# Substitutions in a minibinder against a DUF971 domain-containing protein

The target is a DUF971 domain-containing protein from Gammaproteobacteria.

Target sequence: MAANGASIHISSHTGNESVITAAELREAAMDAGSKRERIDKGFIEVSENIRITEINRVGSTGVNIHFSDGHRRAIYPYAYLSNLASLSDK

Starting binder sequence: GKRFEIFIDFDEDEKKTKREFKKYLKKLNKKSPKPFIIEDYDNPDLILIVVDIKDEKVMKEIVKKGKKKYGLDPYVQELN

Modelled complex:
């Protein structure tokens, strides 16, 4: 994870390092609150300067991420993160 | 091995719902031929349920009950 909370770094399926920004993570969040927001608005409203404020392990295969906008429910299984990383690679 | 993982997150005002859902899960687990795993997290406020891939019916029952009775939005992942 970048020290300023702007992004995370993960290994892609090709072995290269991929970068997923805080904004990309927030937009891709799959918690119940984020799903409701997509239904209500058609998109996730993301601040331009959004930052990651906390990362917690969940089980053996996922992480929880907190964001500077106060959103703290976001859950990312590692397989989902791998998919997100591969989308930023071409 | 191969399994389903069900992530169920809760809002701040859903603590009673989380407690009642855990009671349901424990009761269901006693009826199950193979016990599934229940992990309770306080940060984030979340329940993780691990179900053997062979027990897809149990996974679907948990998801359906969570949605219909408890107003929850389970997130299911299938893993190898």

All structures and binding effects described here are computed predictions, and none is an experimental observation.

## 1. Mutant D73N

Binder Asp73 lies in a loop, rests against target Ala32 and Lys35, and forms a salt bridge with that lysine. The binder with D73N is predicted to bind about as avidly as the starting design, which remains the incumbent, or best design so far.

Asn73 keeps the packing but loses the salt bridge. The charge pair may be worth little, or new contacts elsewhere, including a hydrogen bond from binder Gln77 to target Thr61, may offset its loss.

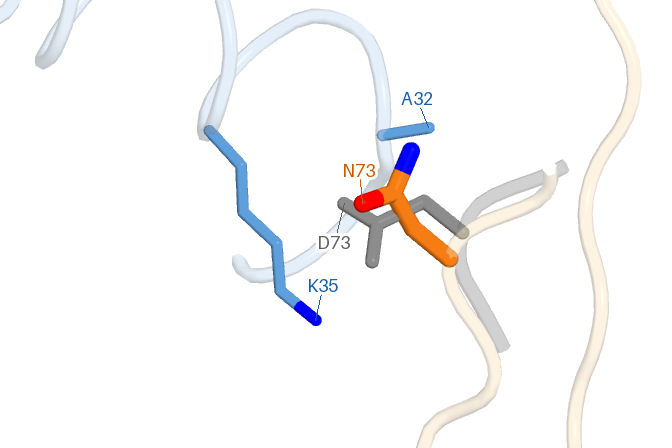
D73N beside target Ala32 and Lys35, with the old side chain in gray, the new one in orange and target residues in blue. The close-ups each come from a single predicted structure, whose polar contacts are dashed; a bond that most other predictions lack is treated as absent in the text.

## 2. Mutant K34I

Binder Lys34 occupies a loop and makes no lasting contact with the target. Set against the incumbent, K34I comes out stronger in predicted binding and is carried forward.

Ile34 makes no lasting contact either, but the pose shifts. Binder Glu5 now touches target Gly59 and hydrogen-bonds to Ser60, while binder Phe7 and Asp9 give up some packing. The benefit appears indirect, perhaps arising from how the branched hydrophobic residue settles its loop.

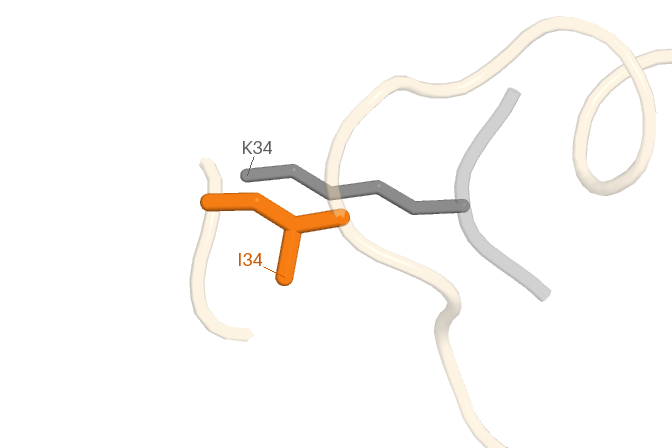
K34I, with no target residue near enough to be drawn.

## 3. Mutant L48F

Leu48, on the binder's third strand, lies against target Val58 and Ile75. From what the model says, L48F likely diminishes binding, and the incumbent stands.

Phe48 touches the same hydrophobic pair, but the surroundings rearrange. Binder Leu46 and Val50 gain packing, while Glu5 loses its contact with target Gly59 and Asp9 its contact with target Ile75. The larger, rigid ring may fit only at its neighbors' expense.

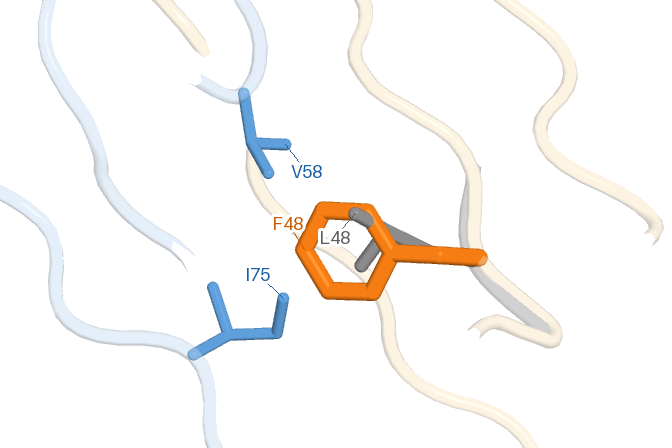
L48F beside target Val58 and Ile75.

## 4. Mutant P44E with L48I

Binder Pro44, in a loop, only grazes target Arg72 and Arg73, while binder Leu48 rests on target Val58 and Ile75. The model flags P44E with L48I as an affinity gain, and both join K34I in the new incumbent.

Glu44 lies against target Val58, Asn64 and Ile75, whereas Ile48 merely brushes Val58 and Gly59. Binder Phe7 and Asp9 regain packing, and Glu5 moves from target Ser60 to Thr61. Glutamate may help through the reach of its side chain, since it forms no salt bridge, but neither substitution can be credited alone.

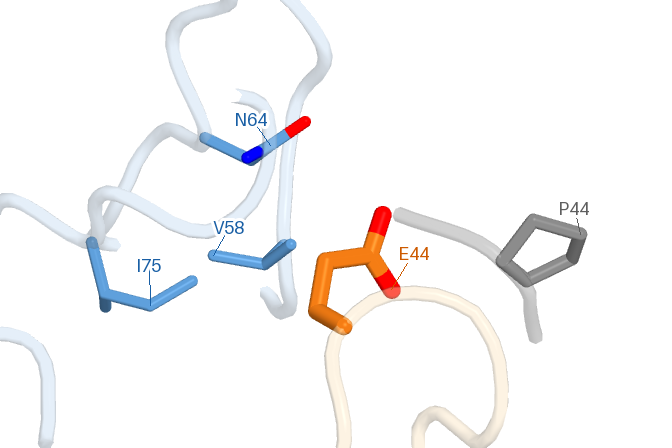
P44E beside target Val58, Asn64 and Ile75, with the old binder laid onto the new pose.

## 5. Mutant D9K

Asp9, on the binder's first strand, touches target Asp31 and Ala32 and hydrogen-bonds to the Ala32 backbone, leaving two negative charges close together. By the model's reckoning, the D9K variant is a far weaker binder than the incumbent, and it is dropped.

No reliable bound arrangement emerges. Lysine would remove the repulsion, but its side chain cannot accept a hydrogen bond from the backbone, which suggests that this bond matters more than the neighboring charge.

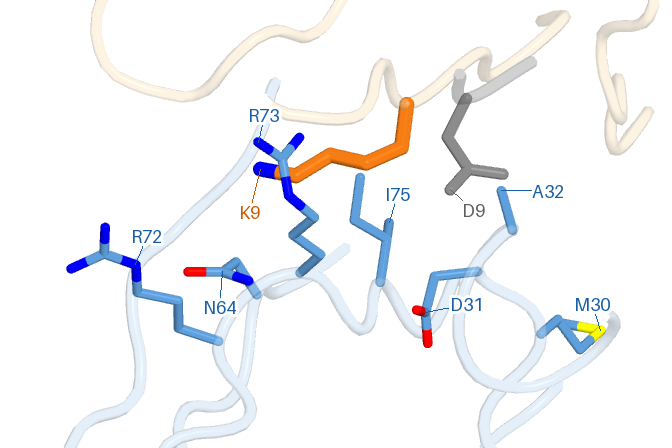
D9K among target Met30, Asp31, Ala32, Arg73 and nearby residues.

## 6. Mutant E5L with Y41N

Binder Glu5, on the first strand, touches and hydrogen-bonds to target Thr61. Binder Tyr41, on the second, covers target Gly59 and bonds to its backbone. The binder with E5L and Y41N is expected to bind far less avidly than the incumbent, so neither is kept.

The model cannot place this mutant with confidence. Leucine has no polar group to offer the threonine, and asparagine lacks tyrosine's reach and broad face. Either change, or both, could be responsible.

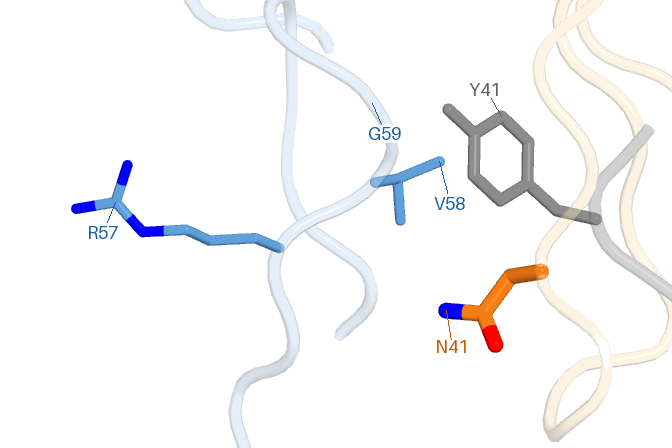
Y41N beside target Arg57, Val58 and Gly59.

## 7. Mutant Y41E

Here the only residue replaced is binder Tyr41, with its packing and backbone hydrogen bond at target Gly59. Y41E versus the incumbent is far weaker in predicted binding, and tyrosine stays.

Glu41 scarcely reaches target Val58 and Gly59, and binder Phe7, Asp9 and Glu44 each lose packing. Glycine leaves the target backbone exposed to a flat ring, and a flexible, charged side chain is probably a poor substitute.

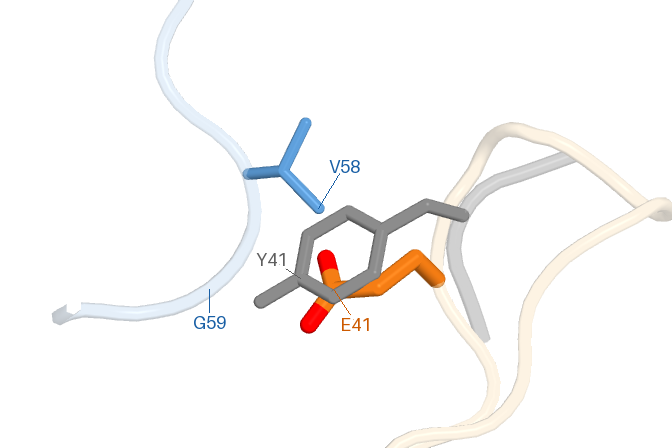
Y41E beside target Val58 and Gly59.

## 8. Mutant D45N

Asp45, on the binder's third strand, forms a salt bridge with target Arg73. From what the model says, D45N likely has little effect on binding, and the incumbent is unchanged.

Asn45 makes only glancing contact with the arginine. As at binder position 73, a salt bridge seems dispensable, perhaps because its attraction does little more than repay the cost of drawing charged groups away from water.

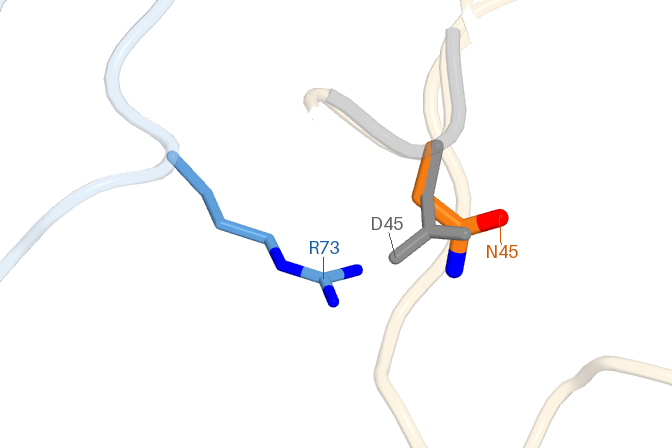
D45N beside target Arg73.

## 9. Mutant D11E

Binder Asp11, in a loop, touches target Ala32 and pairs with the charge of target Arg36. The model flags D11E as roughly neutral for affinity, and it is not adopted.

Glu11 preserves both interactions and adds packing against the arginine. The loop apparently accommodates an extra methylene group without profiting from it.

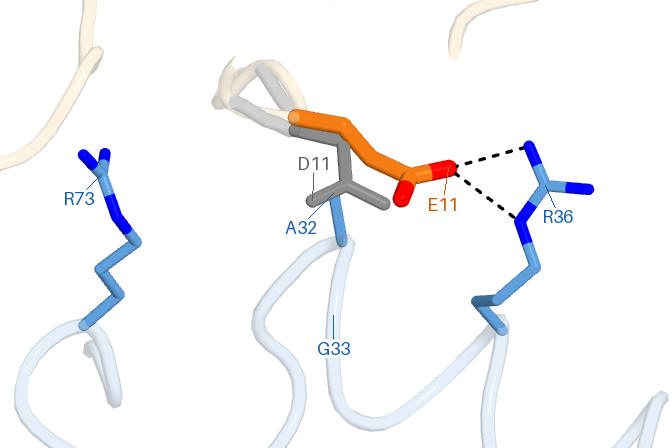
D11E beside target Ala32, Gly33, Arg36 and Arg73.

## 10. Mutant R3H with D11E

Arg3, on the binder's first strand, hydrogen-bonds to target Ser60, while binder Asp11 engages target Ala32 and Arg36. By the model's reckoning, the variant with R3H and D11E is a much weaker binder than the incumbent, and it is discarded.

Glu11 keeps the aspartate's contacts, but His3 has no lasting hold on the target, and binder Glu44 leaves target Asn64. Because D11E alone is about neutral, R3H is the likely cause. Histidine may be too short to reach the serine.

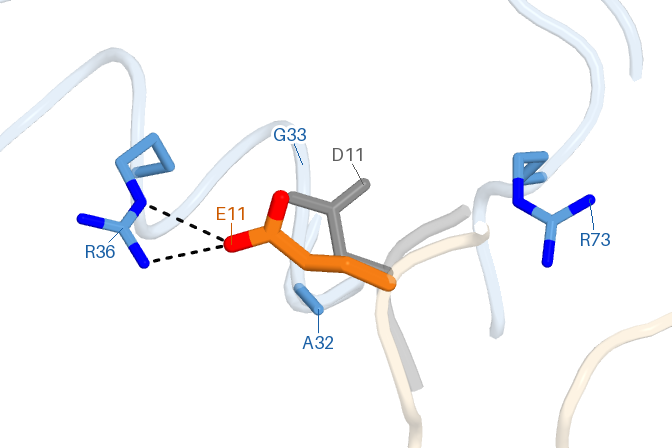
D11E in the double mutant, beside target Ala32, Gly33, Arg36 and Arg73.

## 11. Mutant R3Y

Binder Arg3, the partner of target Ser60, now gives way to tyrosine. The binder with R3Y is predicted to bind much less avidly than the incumbent, which stays in place.

The model finds no dependable pose, so new contacts cannot be assigned. Tyrosine can donate a hydrogen bond, but its rigid ring may be unable to deliver the donor where arginine's flexible chain does.

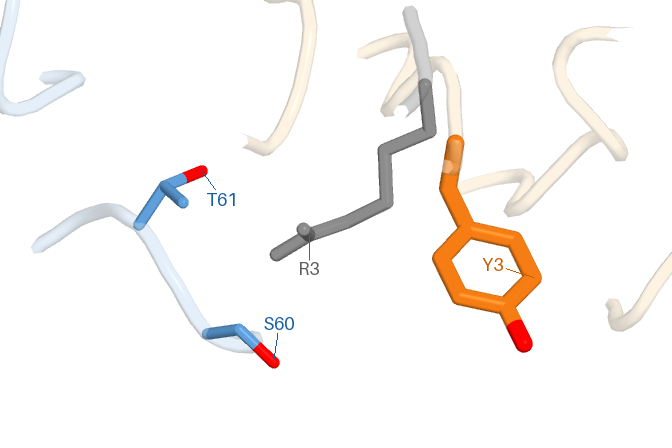
R3Y beside target Ser60 and Thr61.

## 12. Mutant L46I

Leu46, on the binder's third strand, sits against target Val58 and Ile75. Compared with the incumbent, L46I is weaker in computed binding and is not retained.

Ile46 still touches both residues, but binder Glu44 loses them, and the bond from binder Arg3 to target Ser60 disappears. Binder Ile48 gains contact with target Val58. Moving the side chain's branch closer to the backbone probably disturbs the surrounding fit, even with no change in volume.

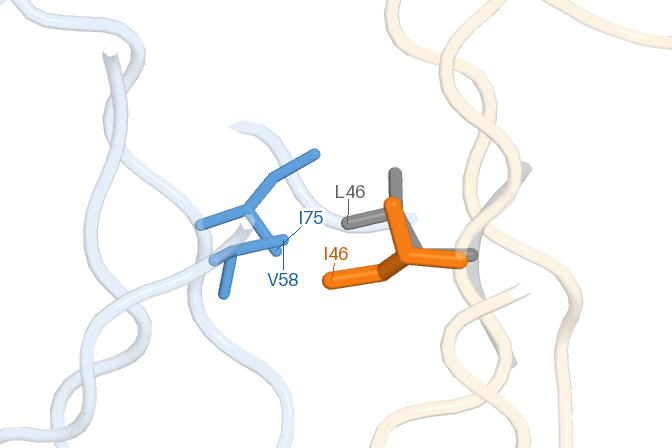
L46I beside target Val58 and Ile75.

## 13. Mutant P74A

Binder Pro74 is a loop residue without persistent target contact. From what the model says, P74A likely leaves binding about the same, and the incumbent continues.

Ala74 also stays clear of the target. Proline restricts backbone rotation, but this loop does not appear to depend on that restraint.

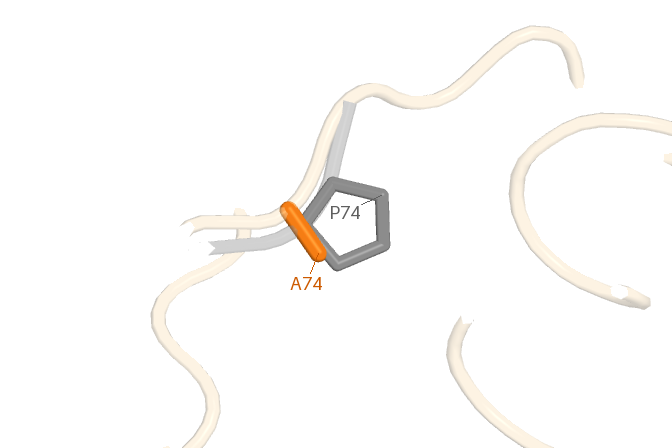
P74A, with no target residue near enough to be drawn.

## 14. Mutant Y41V

Valine replaces binder Tyr41, which lies over target Gly59 and bonds to its backbone. The model flags Y41V as a large affinity loss, and it is set aside.

Val41 has no lasting target contact. Binder Arg3, Phe7 and Glu44 also lose interactions, although Gln77 gains some. Taken with Y41E, this suggests that the site needs tyrosine's reach, ring or hydroxyl, none of which a small hydrophobic residue supplies.

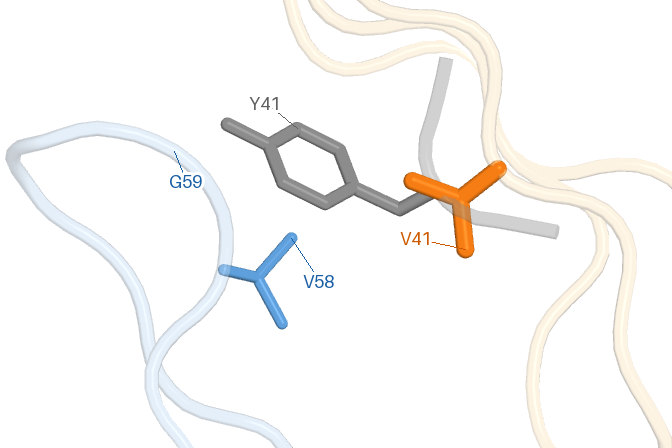
Y41V beside target Val58 and Gly59.

## 15. Mutant R3L

Leucine takes the place of binder Arg3, which hydrogen-bonds to target Ser60. By the model's reckoning, the R3L variant is a far weaker binder than the incumbent, so arginine remains.

Leu3 makes no stable contact. Binder Glu5 picks up hydrogen bonds to target Ser60 and the Thr61 backbone, but binder Tyr41, Glu44 and Tyr75 each lose an interaction. Bonding to the serine from another position seems insufficient, so arginine may also help align the wider interface.

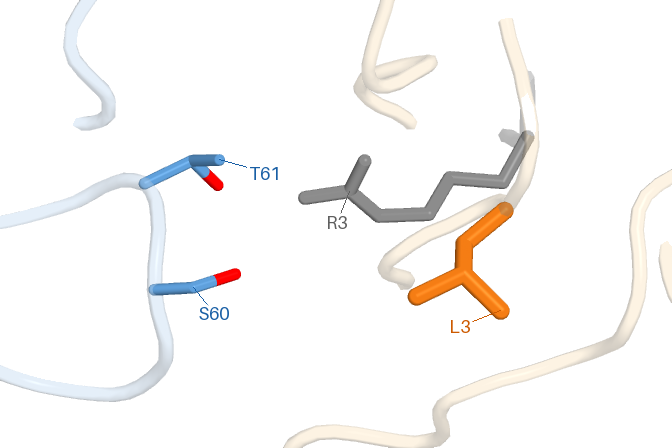
R3L beside target Ser60 and Thr61.

## 16. Mutant D9I

Binder Asp9 sits beside the like charge of target Asp31 and bonds to the backbone of target Ala32. The binder with D9I is expected to bind far less avidly than the incumbent and goes no further.

Ile9 packs instead against target Met30 and Ile75. The backbone bond is gone, and binder Arg3, Glu44 and Asp73 lose contacts. The new hydrophobic packing apparently cannot replace a directional polar anchor.

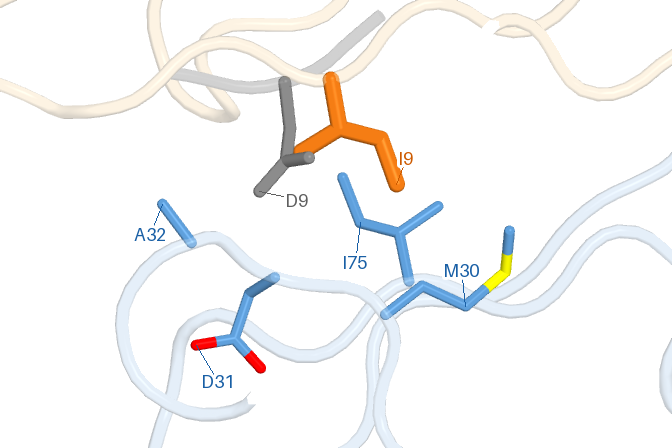
D9I beside target Met30, Asp31, Ala32 and Ile75.

## 17. Mutant D9H with L46W

Binder Asp9 holds the backbone of target Ala32, and binder Leu46 covers target Val58 and Ile75. Against the incumbent, D9H with L46W is far weaker in predicted binding, and neither substitution is kept.

No trustworthy pose is obtained. Histidine may fail to reproduce the aspartate's hydrogen bond, and tryptophan may crowd the hydrophobic patch, but their effects cannot be separated.

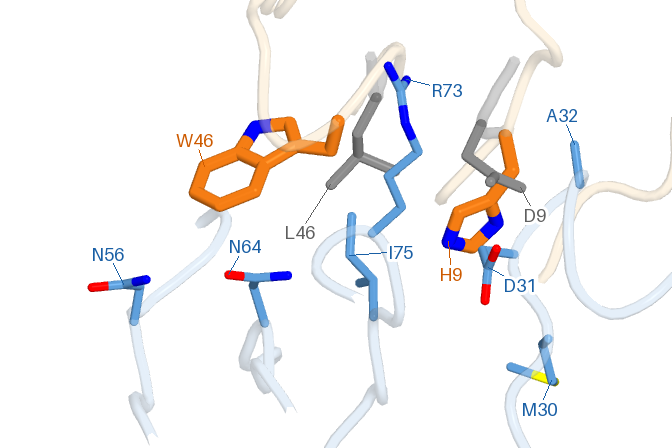
D9H and L46W among target Met30, Asp31, Ala32, Asn64, Ile75 and nearby residues.

## What the target wants from a binder

The best design overall is mutant 4, which carries K34I, P44E and L48I. It is predicted to bind far better than the starting design, and its interface is modelled with confidence.

Final binder sequence: GKRFEIFIDFDEDEKKTKREFKKYLKKLNKKSPIPFIIEDYDNEDLIIIVVDIKDEKVMKEIVKKGKKKYGLDPYVQELN

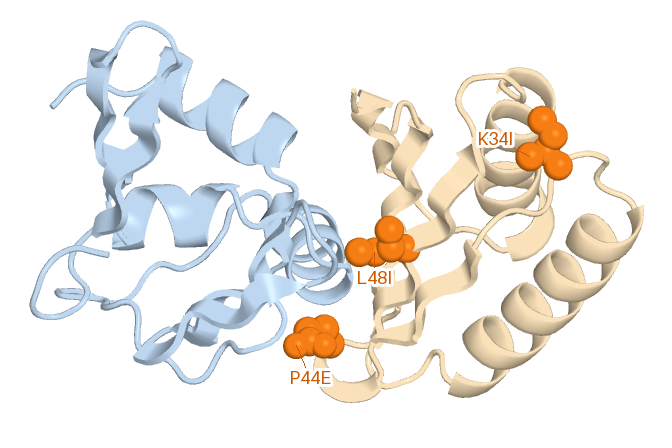
The final complex, with the target in pale blue, the binder in pale orange and the K34I, P44E and L48I side chains as orange spheres.

The predictions favor three polar anchors on the binder's strands: a long hydrogen-bond donor, Arg3, for target Ser60; a short acceptor, Asp9, for the backbone of target Ala32; and a hydroxyl-bearing ring, Tyr41, over target Gly59. Every mutant that replaces one of them suffers a large predicted loss, even when it removes the charge repulsion with target Asp31.

At the hydrophobic patch of target Val58 and Ile75, the predictions favor shape over bulk. Binder Leu46 and Glu44 cover it, with Phe7 alongside. Glu44 and Ile48 are supported only as a pair, while phenylalanine at 48 and isoleucine at 46 are best avoided. Binder Ile34 is favored without steady contact, so positions outside the interface also deserve attention.

The salt bridges of binder Asp45 and Asp73 each appear dispensable, and position 11 accepts either acidic residue. Binder Glu5, Tyr75, Gln77 and Leu79 extend the interface around target Thr61 and Pro77 to Tyr80, though no mutant isolates their contributions. Overall, the predictions favor preserving the anchoring hydrogen bonds and the close fit beside them over adding bulk or matching every charge.